# A nanobody against a RelE/StbE family toxin

The target was an addiction module toxin of the RelE/StbE family, from Coriobacteriales.

Target sequence: MFEIKVEAQFKVDYKRTMRMHPQLKSEFKAAVAELVAHGSLPAEYGAHELSNPGGNYNGHIDFHLSDGLVDVVVLYLPHKTNPMIRLVRMGTHQELFQGPLG

Starting nanobody, numbered sequentially rather than by an antibody scheme: EVQLVESGGGVVQPGGSLRLSCAASGFTISTAFVYWYRQAAGIERELIASIIGPDFTKYVDSVKGRFTISRDNSENTMYLQMNSLRAEDTGLYYCAKGDLEITSDNRLVFTPEYWGQGTLVTVSS

Computed backbone of the complex, before any changes:
């Protein structure tokens, strides 16, 4: 069983994203439940490690929430040795690449 | 509207078995965090079993090996199979549904928010 911690910026991202796209909240809860239980996600979330050396989020894992109209990205960083995951950012591609939202 | 309705409680002798049911409406049980609690007279509710995620279960030590939590997604129902019952298992049994909360110390946790009315289990010779 994994502990989920959040970064301060993630809290801001989460509030904004759920205000703008409340229909994704159920899928986000399901993804968090999988992370708590297994430390990983089923394939339908499209999770993959970012491996862009010199990039802002190199080594982070992203996954996607989508209702067919909007695509929201969640970035997380698993702890190397402890059963712990840190949620780092959340938002649409445009929101994340325009810098901090809050 | 979220509702949880427990059933299956009753009187049983020590060593006996009971199966509790928790019928859910207003949400899909297969994607929810769901719990069994019990409450003995004069004591706070005690978490005894939970389903956290699609296939992860957790038990308090006092019921491990005796109780089994499960769910039937086609019936939207959670179960608690209670075997080898003891007098100290007597109490009011509640099912509960959790919701996601970010705590003040920046943890993401599921906290019980919706409760059933309870079903009484009495273990008595």
């Amino acid at each position: 069983m994994f502990e989920i911690k959040v970064e301060a910026q993630f809290k801001v991202d989460y509030k904004r994203t759920m205000r703008m796209h409340p229909q994704l909240k159920s899928e986000f809860k399901a993804a968090v439940a999988e992370l708590v239980a297994h430390g990983s996600l089923p394939a339908e979330y499209g999770a993959h490690e970012l491996s862009n050396p010199g990039g802002n989020y190199n080594g982070h894992i992203d996954f996607h929430l989508s209702d067919g109209l909007v695509d929201v990205v969640v970035l997380y960083l698993p702890h190397k040795t402890n059963p712990m995951i840190r949620l780092v950012r959340m938002g649409t591609h445009q929101e994340l690449f325009q810098g901090p939202l809050g | 509207e979220v509702q949880l309705v427990e059933s299956g409680g009753g009187v049983v002798q020590p060593g006996g078995s009971l199966r509790l049911s928790c019928a859910a409406s207003g949400f899909t049980i297969s994607t929810a965090f769901v719990y069994w609690y019990r409450q003995a007279a004069g004591i706070e509710r005690e978490l005894i079993a939970s389903i956290i995620g699609p296939d992860f279960t957790k038990y308090v030590d006092s019921v491990k090996g005796r109780f089994t939590i499960s769910r039937d997604n086609s019936e939207n129902t959670m179960y608690l199979q209670m075997n080898s019952l003891r007098a100290e298992d007597t109490g009011l049994y509640y099912c509960a549904k959790g919701d996601l909360e970010i705590t003040s110390d920046n943890r993401l946790v599921f906290t019980p928010e919706y409760w059933g009315q309870g079903t009484l289990v009495t273990v008595s010779s």

All structures and binding outcomes described here were computed, and none was measured.

## Round 1: R107→G/F110→Y

In the binder's CDR3, R107 lay against target strand residues E3 and K5, and F110 against target helix residues K29 and V32. For this binder, R107→G/F110→Y was predicted to hinder binding severely.

No reliable pose emerged, so the starting design remained the incumbent. Lost strand contacts, a looser loop or a poorly accommodated hydroxyl could each have been responsible.

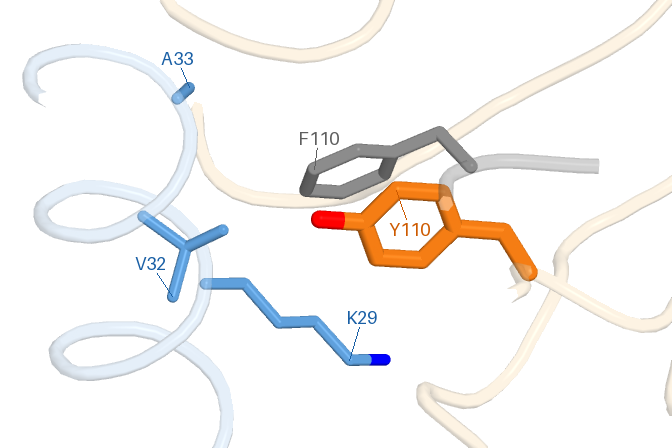
F110→Y near target K29, V32 and A33, with the old side chain gray, the new one orange and target residues blue. Here and below, any dashes link polar atoms that lie close in one sampled model; the text goes by what most predictions agree on, which may be fewer bonds.

## Round 2: K58→F

The binder's K58, in CDR2, only grazed target M1. With phenylalanine there, predicted binding was essentially unchanged, and the incumbent stayed.

The ring found no lasting partner, suggesting a peripheral position.

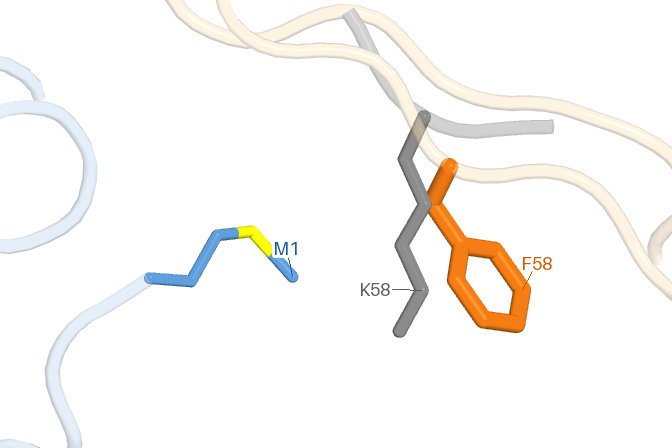
K58→F near target M1.

## Round 3: L108→D

In CDR3, L108 made a backbone hydrogen bond with target I4 and nestled among target I4, V6, F28 and L87. The computed verdict on L108→D was strongly unfavorable, and it was rejected.

The variant could not be placed with confidence. Burying a carboxylate among nonpolar side chains probably cost too much in lost hydration.

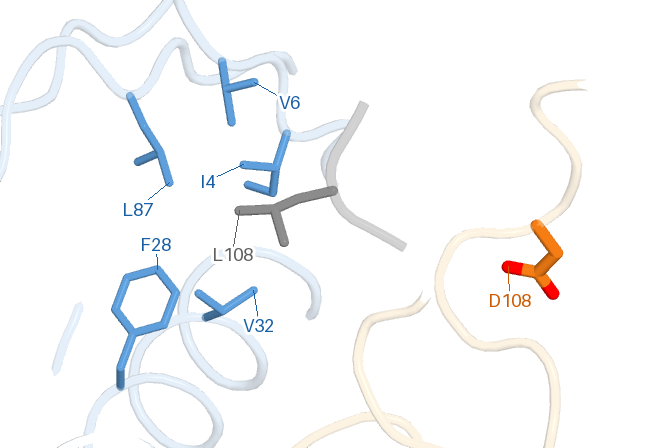
L108→D overlaid on the earlier pose, with target I4, V6, F28, V32 and L87.

## Round 4: D55→T/K58→W

In CDR2, D55 hydrogen-bonded to target H38, while K58 brushed target M1. With D55→T/K58→W, the binder was predicted to rank alongside the incumbent, which was retained.

Neither new residue held a contact. Binder F110 gained target A33, L108 lost target V6, and K97 no longer sat near the like charge of target K29. These gains and losses may have cancelled.

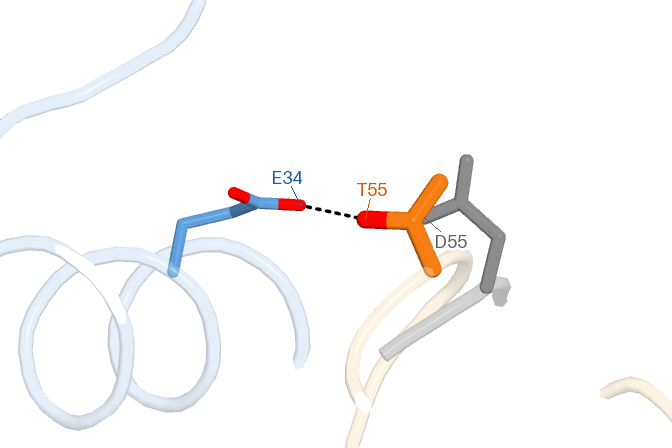
D55→T near target E34, with the old binder overlaid on the new pose.

## Round 5: G53→V

G53, in CDR2, scarcely reached target A33. The modelled effect of G53→V was favorable, and the variant became the incumbent.

Valine rested against target helix residues A33, E34, A37 and H38. Binder F110 also gained target A33, while P54 lost target E34. The branched side chain probably filled space that glycine had left empty beside the helix's small alanines.

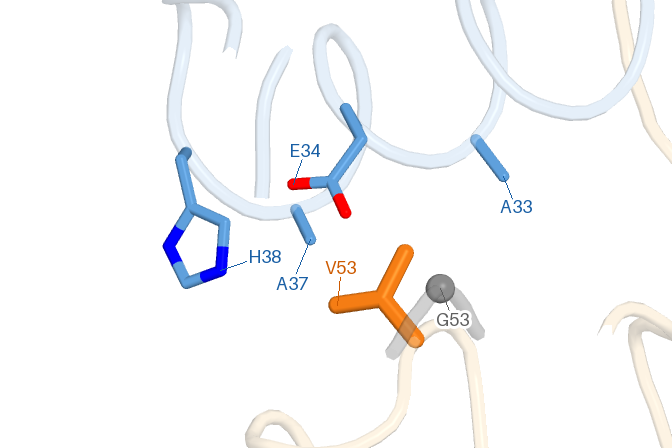
G53→V with target A33, E34, A37 and H38.

## Round 6: K58→F/F110→L

Binder K58 now leaned on target M1, and F110 on target K29, V32 and A33. For K58→F/F110→L, binding was expected to rise, and both changes were carried forward.

F58 had no persistent contact, and L110 kept only target A33. Binder F33 gained target K29, and I52 exchanged target M1 for V36. The smaller leucine may have let its neighbors settle against the helix. K58→F had been neutral alone, which pointed toward F110→L, although that test preceded V53.

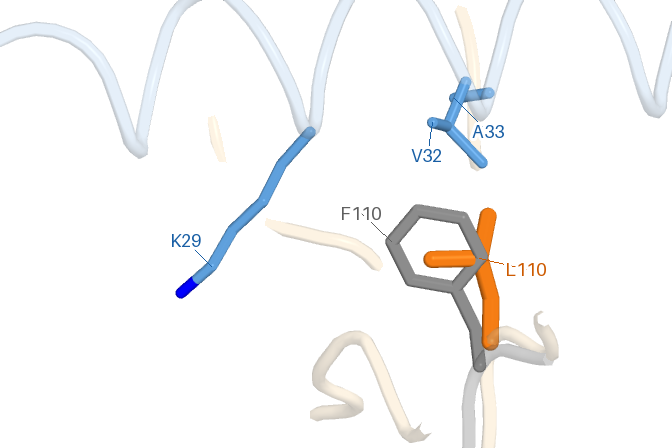
F110→L with target K29, V32 and A33.

## Round 7: D55→E/L100→Y

Binder D55 hydrogen-bonded to target H38, close to the like charge of target E34. In CDR3, L100 touched target F28, K29 and V32. The pair D55→E/L100→Y was predicted to hinder binding greatly and was discarded.

E55 held no contact, and Y100 retained only target V32. Binder D99 gained a salt bridge to target K25, but V53, L108 and L110 lost target A37, V6 and A33, respectively. Tyrosine's bulk may have displaced the loops, though the two changes were not separated.

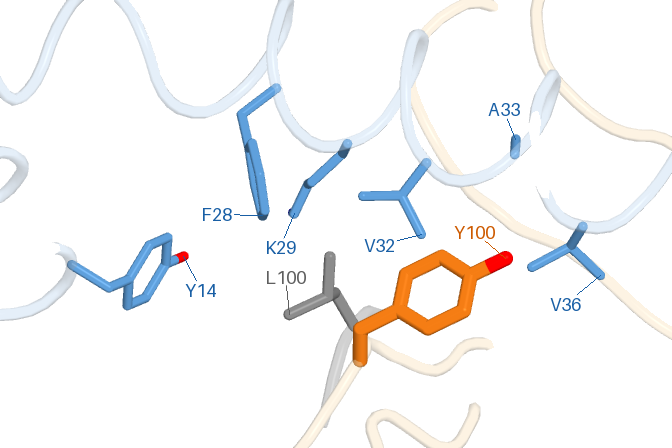
L100→Y with target Y14, F28, K29, V32, A33 and V36.

## Round 8: D55→A

The binder's D55, hydrogen-bond partner of target H38, was next changed alone, to alanine. Predicted binding weakened, and the incumbent stood.

A55 made no stable contact, and binder V53 lost target A37. The hydrogen bond apparently outweighed any repulsion from target E34. Its loss had been tolerated in round 4, so its value may have depended on the replacement or on neighbors such as V53.

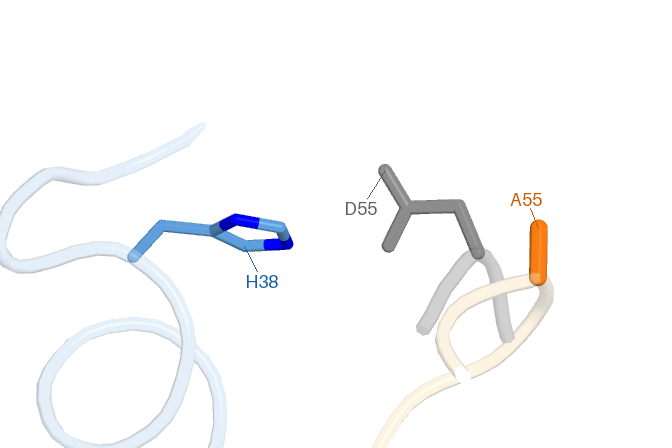
D55→A near target H38.

## Round 9: F56→Y

F56, in CDR2, covered target A37 and H38. The computed verdict on F56→Y was neutral, and phenylalanine stayed.

Tyrosine kept both contacts, suggesting that the ring did the work and the hydroxyl added little.

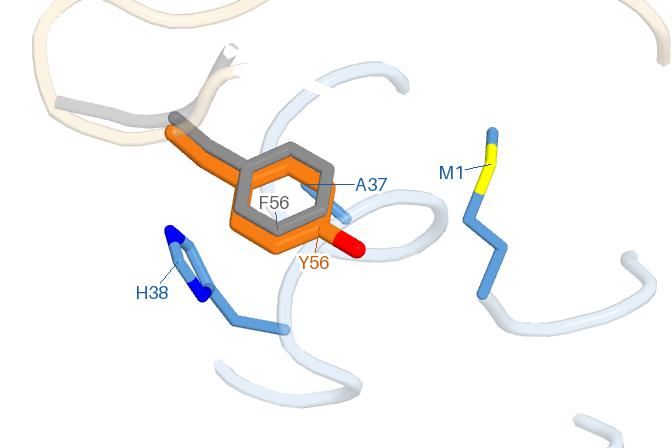
F56→Y with target M1, A37 and H38.

## Round 10: F33→Q/L108→F

F33, in CDR1, touched target K29 and A33, while binder L108 sat among target I4, V6, F28 and V32. With F33→Q/L108→F, the binder was predicted to rank below the incumbent, and neither change was kept.

F108 preserved the backbone bond to target I4 and added target F10, Y14 and L87, but lost V32. Q33 kept only target A33, binder F56 lost target H38, and K97 approached the like charge of target K29. Either change could have been responsible; a wider reach at one position did not ensure a better overall fit.

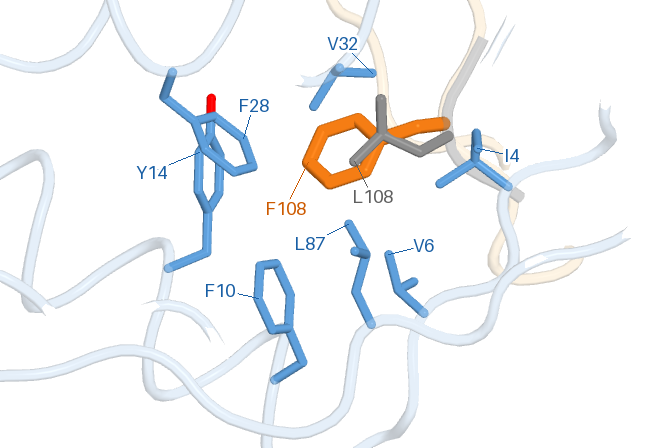
L108→F with target I4, V6, F10, Y14, F28, V32 and L87.

## Round 11: T28→A

The binder's T28, in CDR1, had no regular partner on the target. The modelled effect of T28→A was neutral, and it was not adopted.

Alanine was equally unengaged, consistent with a position outside the interface.

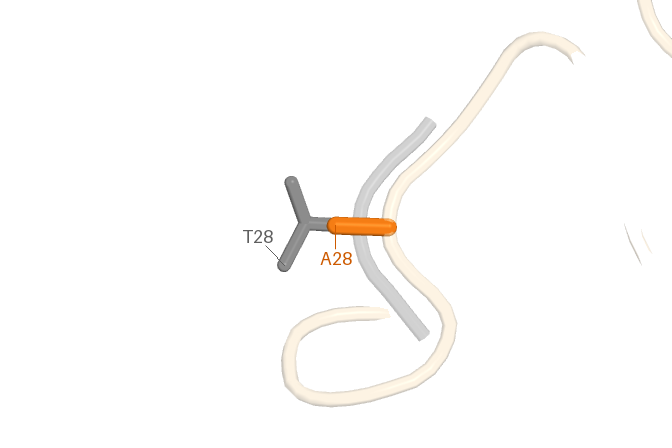
T28→A, with no target residue close enough to draw.

## Round 12: V53→A

Binder V53 contacted target A33, E34 and A37. For V53→A, binding was expected to fall, so valine remained.

Alanine merely skimmed target A33 and E34. Binder I52 and L110 both lost target A33, and L108 lost target V6. Like glycine, alanine seemed too small to fill the space.

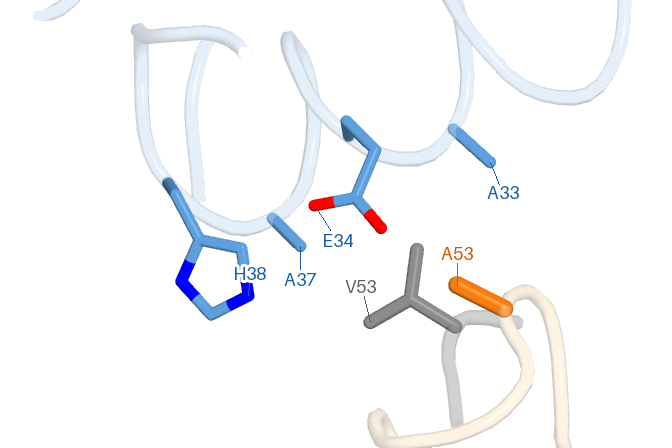
V53→A with target A33, E34, A37 and H38.

## Round 13: T111→P

T111, in CDR3, made no sustained contact with the target. T111→P was predicted to help binding and became part of the incumbent.

Proline made none either, so contacts did not explain the gain. Its restricted backbone may have steadied the loop bearing L108 and L110.

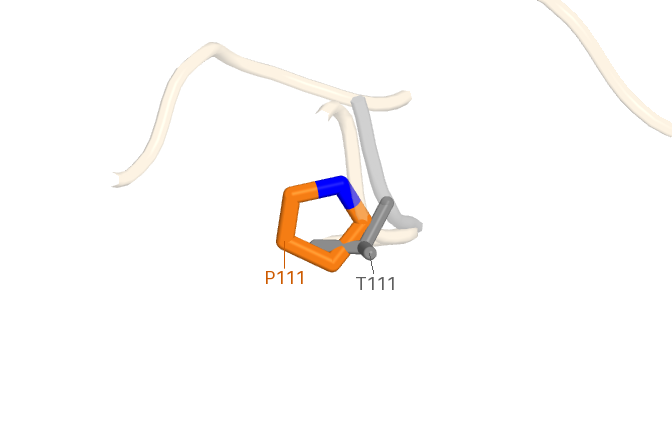
T111→P, with no target residue close enough to draw.

## Round 14: S30→G

S30, in CDR1, did not engage the target. With glycine in its place, predicted binding was about the same, and serine was retained.

Glycine also lacked a partner, so this side chain probably mattered little.

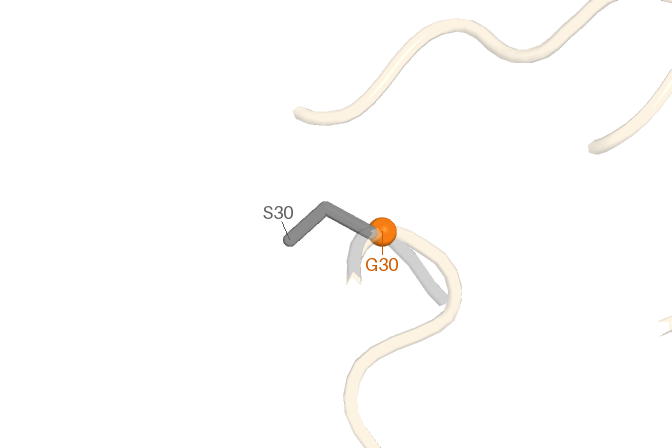
S30→G, with no target residue close enough to draw.

## Round 15: I102→Y

I102, in CDR3, lay against target helix residues K11 and Y14. The computed verdict on I102→Y was unfavorable, and isoleucine stayed.

Tyrosine kept both partners and reached target V6, while binder N106 lost its packing against V6 and R107 gained target E3. The ring may have crowded N106, although the contacts gave no clear explanation.

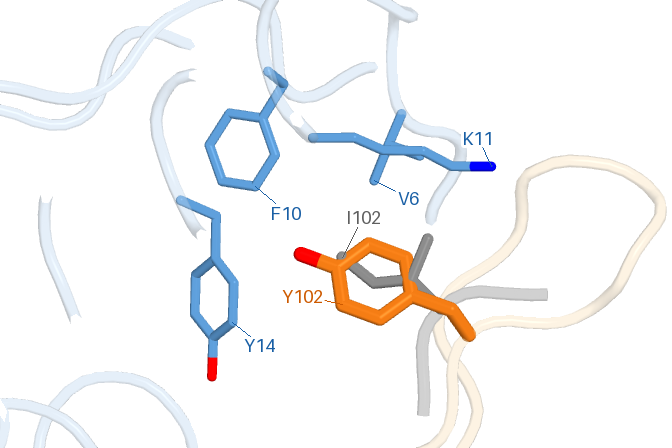
I102→Y with target V6, F10, K11 and Y14.

## Round 16: V53→K

Binder V53 still sat against target A33, E34 and A37. With V53→K, the binder was predicted to rank far below the incumbent, and the change was dropped.

No dependable pose was found. Although target E34 offered an opposite charge, lysine was probably too long and polar for a space that suited valine.

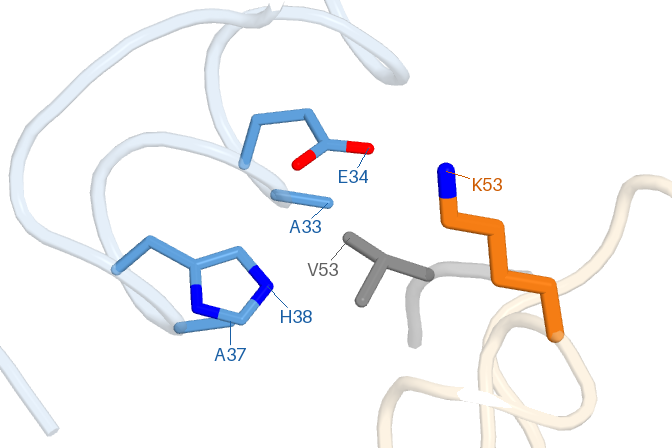
V53→K overlaid on the earlier pose, with target A33, E34, A37 and H38.

## Round 17: F56→Y/F58→E

In CDR2, F56 touched target A37 and H38, and F58 by now rested on target M1. The modelled effect of F56→Y/F58→E was neutral, leaving the incumbent in place.

Y56 again preserved both contacts, while E58 only brushed target M1, suggesting that this contact contributed little.

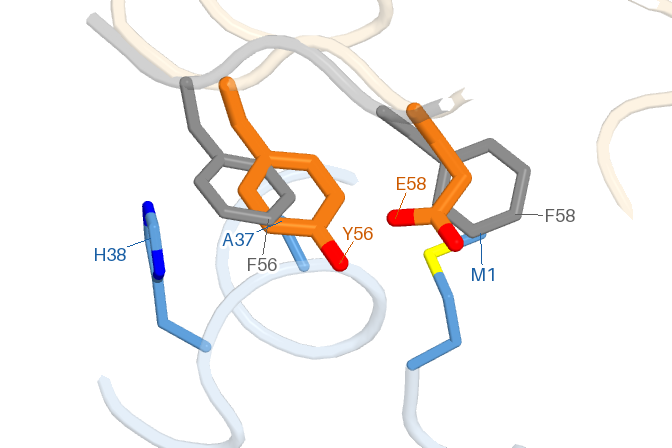
F56→Y/F58→E with target M1, A37 and H38.

## The resulting design

The best design carried G53→V/K58→F/F110→L/T111→P. It was predicted to bind far better than the starting nanobody, with a confidently modelled interface.

Final sequence: EVQLVESGGGVVQPGGSLRLSCAASGFTISTAFVYWYRQAAGIERELIASIIVPDFTFYVDSVKGRFTISRDNSENTMYLQMNSLRAEDTGLYYCAKGDLEITSDNRLVLPPEYWGQGTLVTVSS

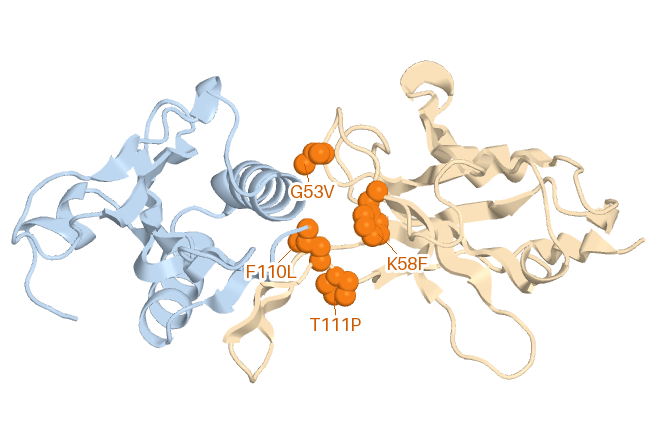
The whole final complex, with the target pale blue, the binder pale orange and the changed side chains as orange spheres.

## What the predictions favored

The predictions favored moderately sized nonpolar side chains along the target helix from F28 to H38. Valine suited binder position 53, where glycine and alanine seemed too small and lysine fared far worse. Binder I52, L100 and L110 covered the same helix, together with F33 and an aromatic ring at 56, either phenylalanine or tyrosine.

At the target strand, the favored design paired the backbones of binder N106 and L108 with target V6 and I4, seating L108 in a nonpolar pocket. Nearby, binder I102 met target K11 and Y14, and N106 hydrogen-bonded to K11. Binder D99 formed a salt bridge with target K29. Aspartate was preferred to alanine at binder position 55, and proline to threonine at 111, while 28, 30 and 58 were tolerant.

Above all, the predictions argued against charged replacements at binder positions 53 and 108. They also disfavored tyrosine at 102 and, less certainly because those changes came in pairs, aromatic rings at 100 and 108.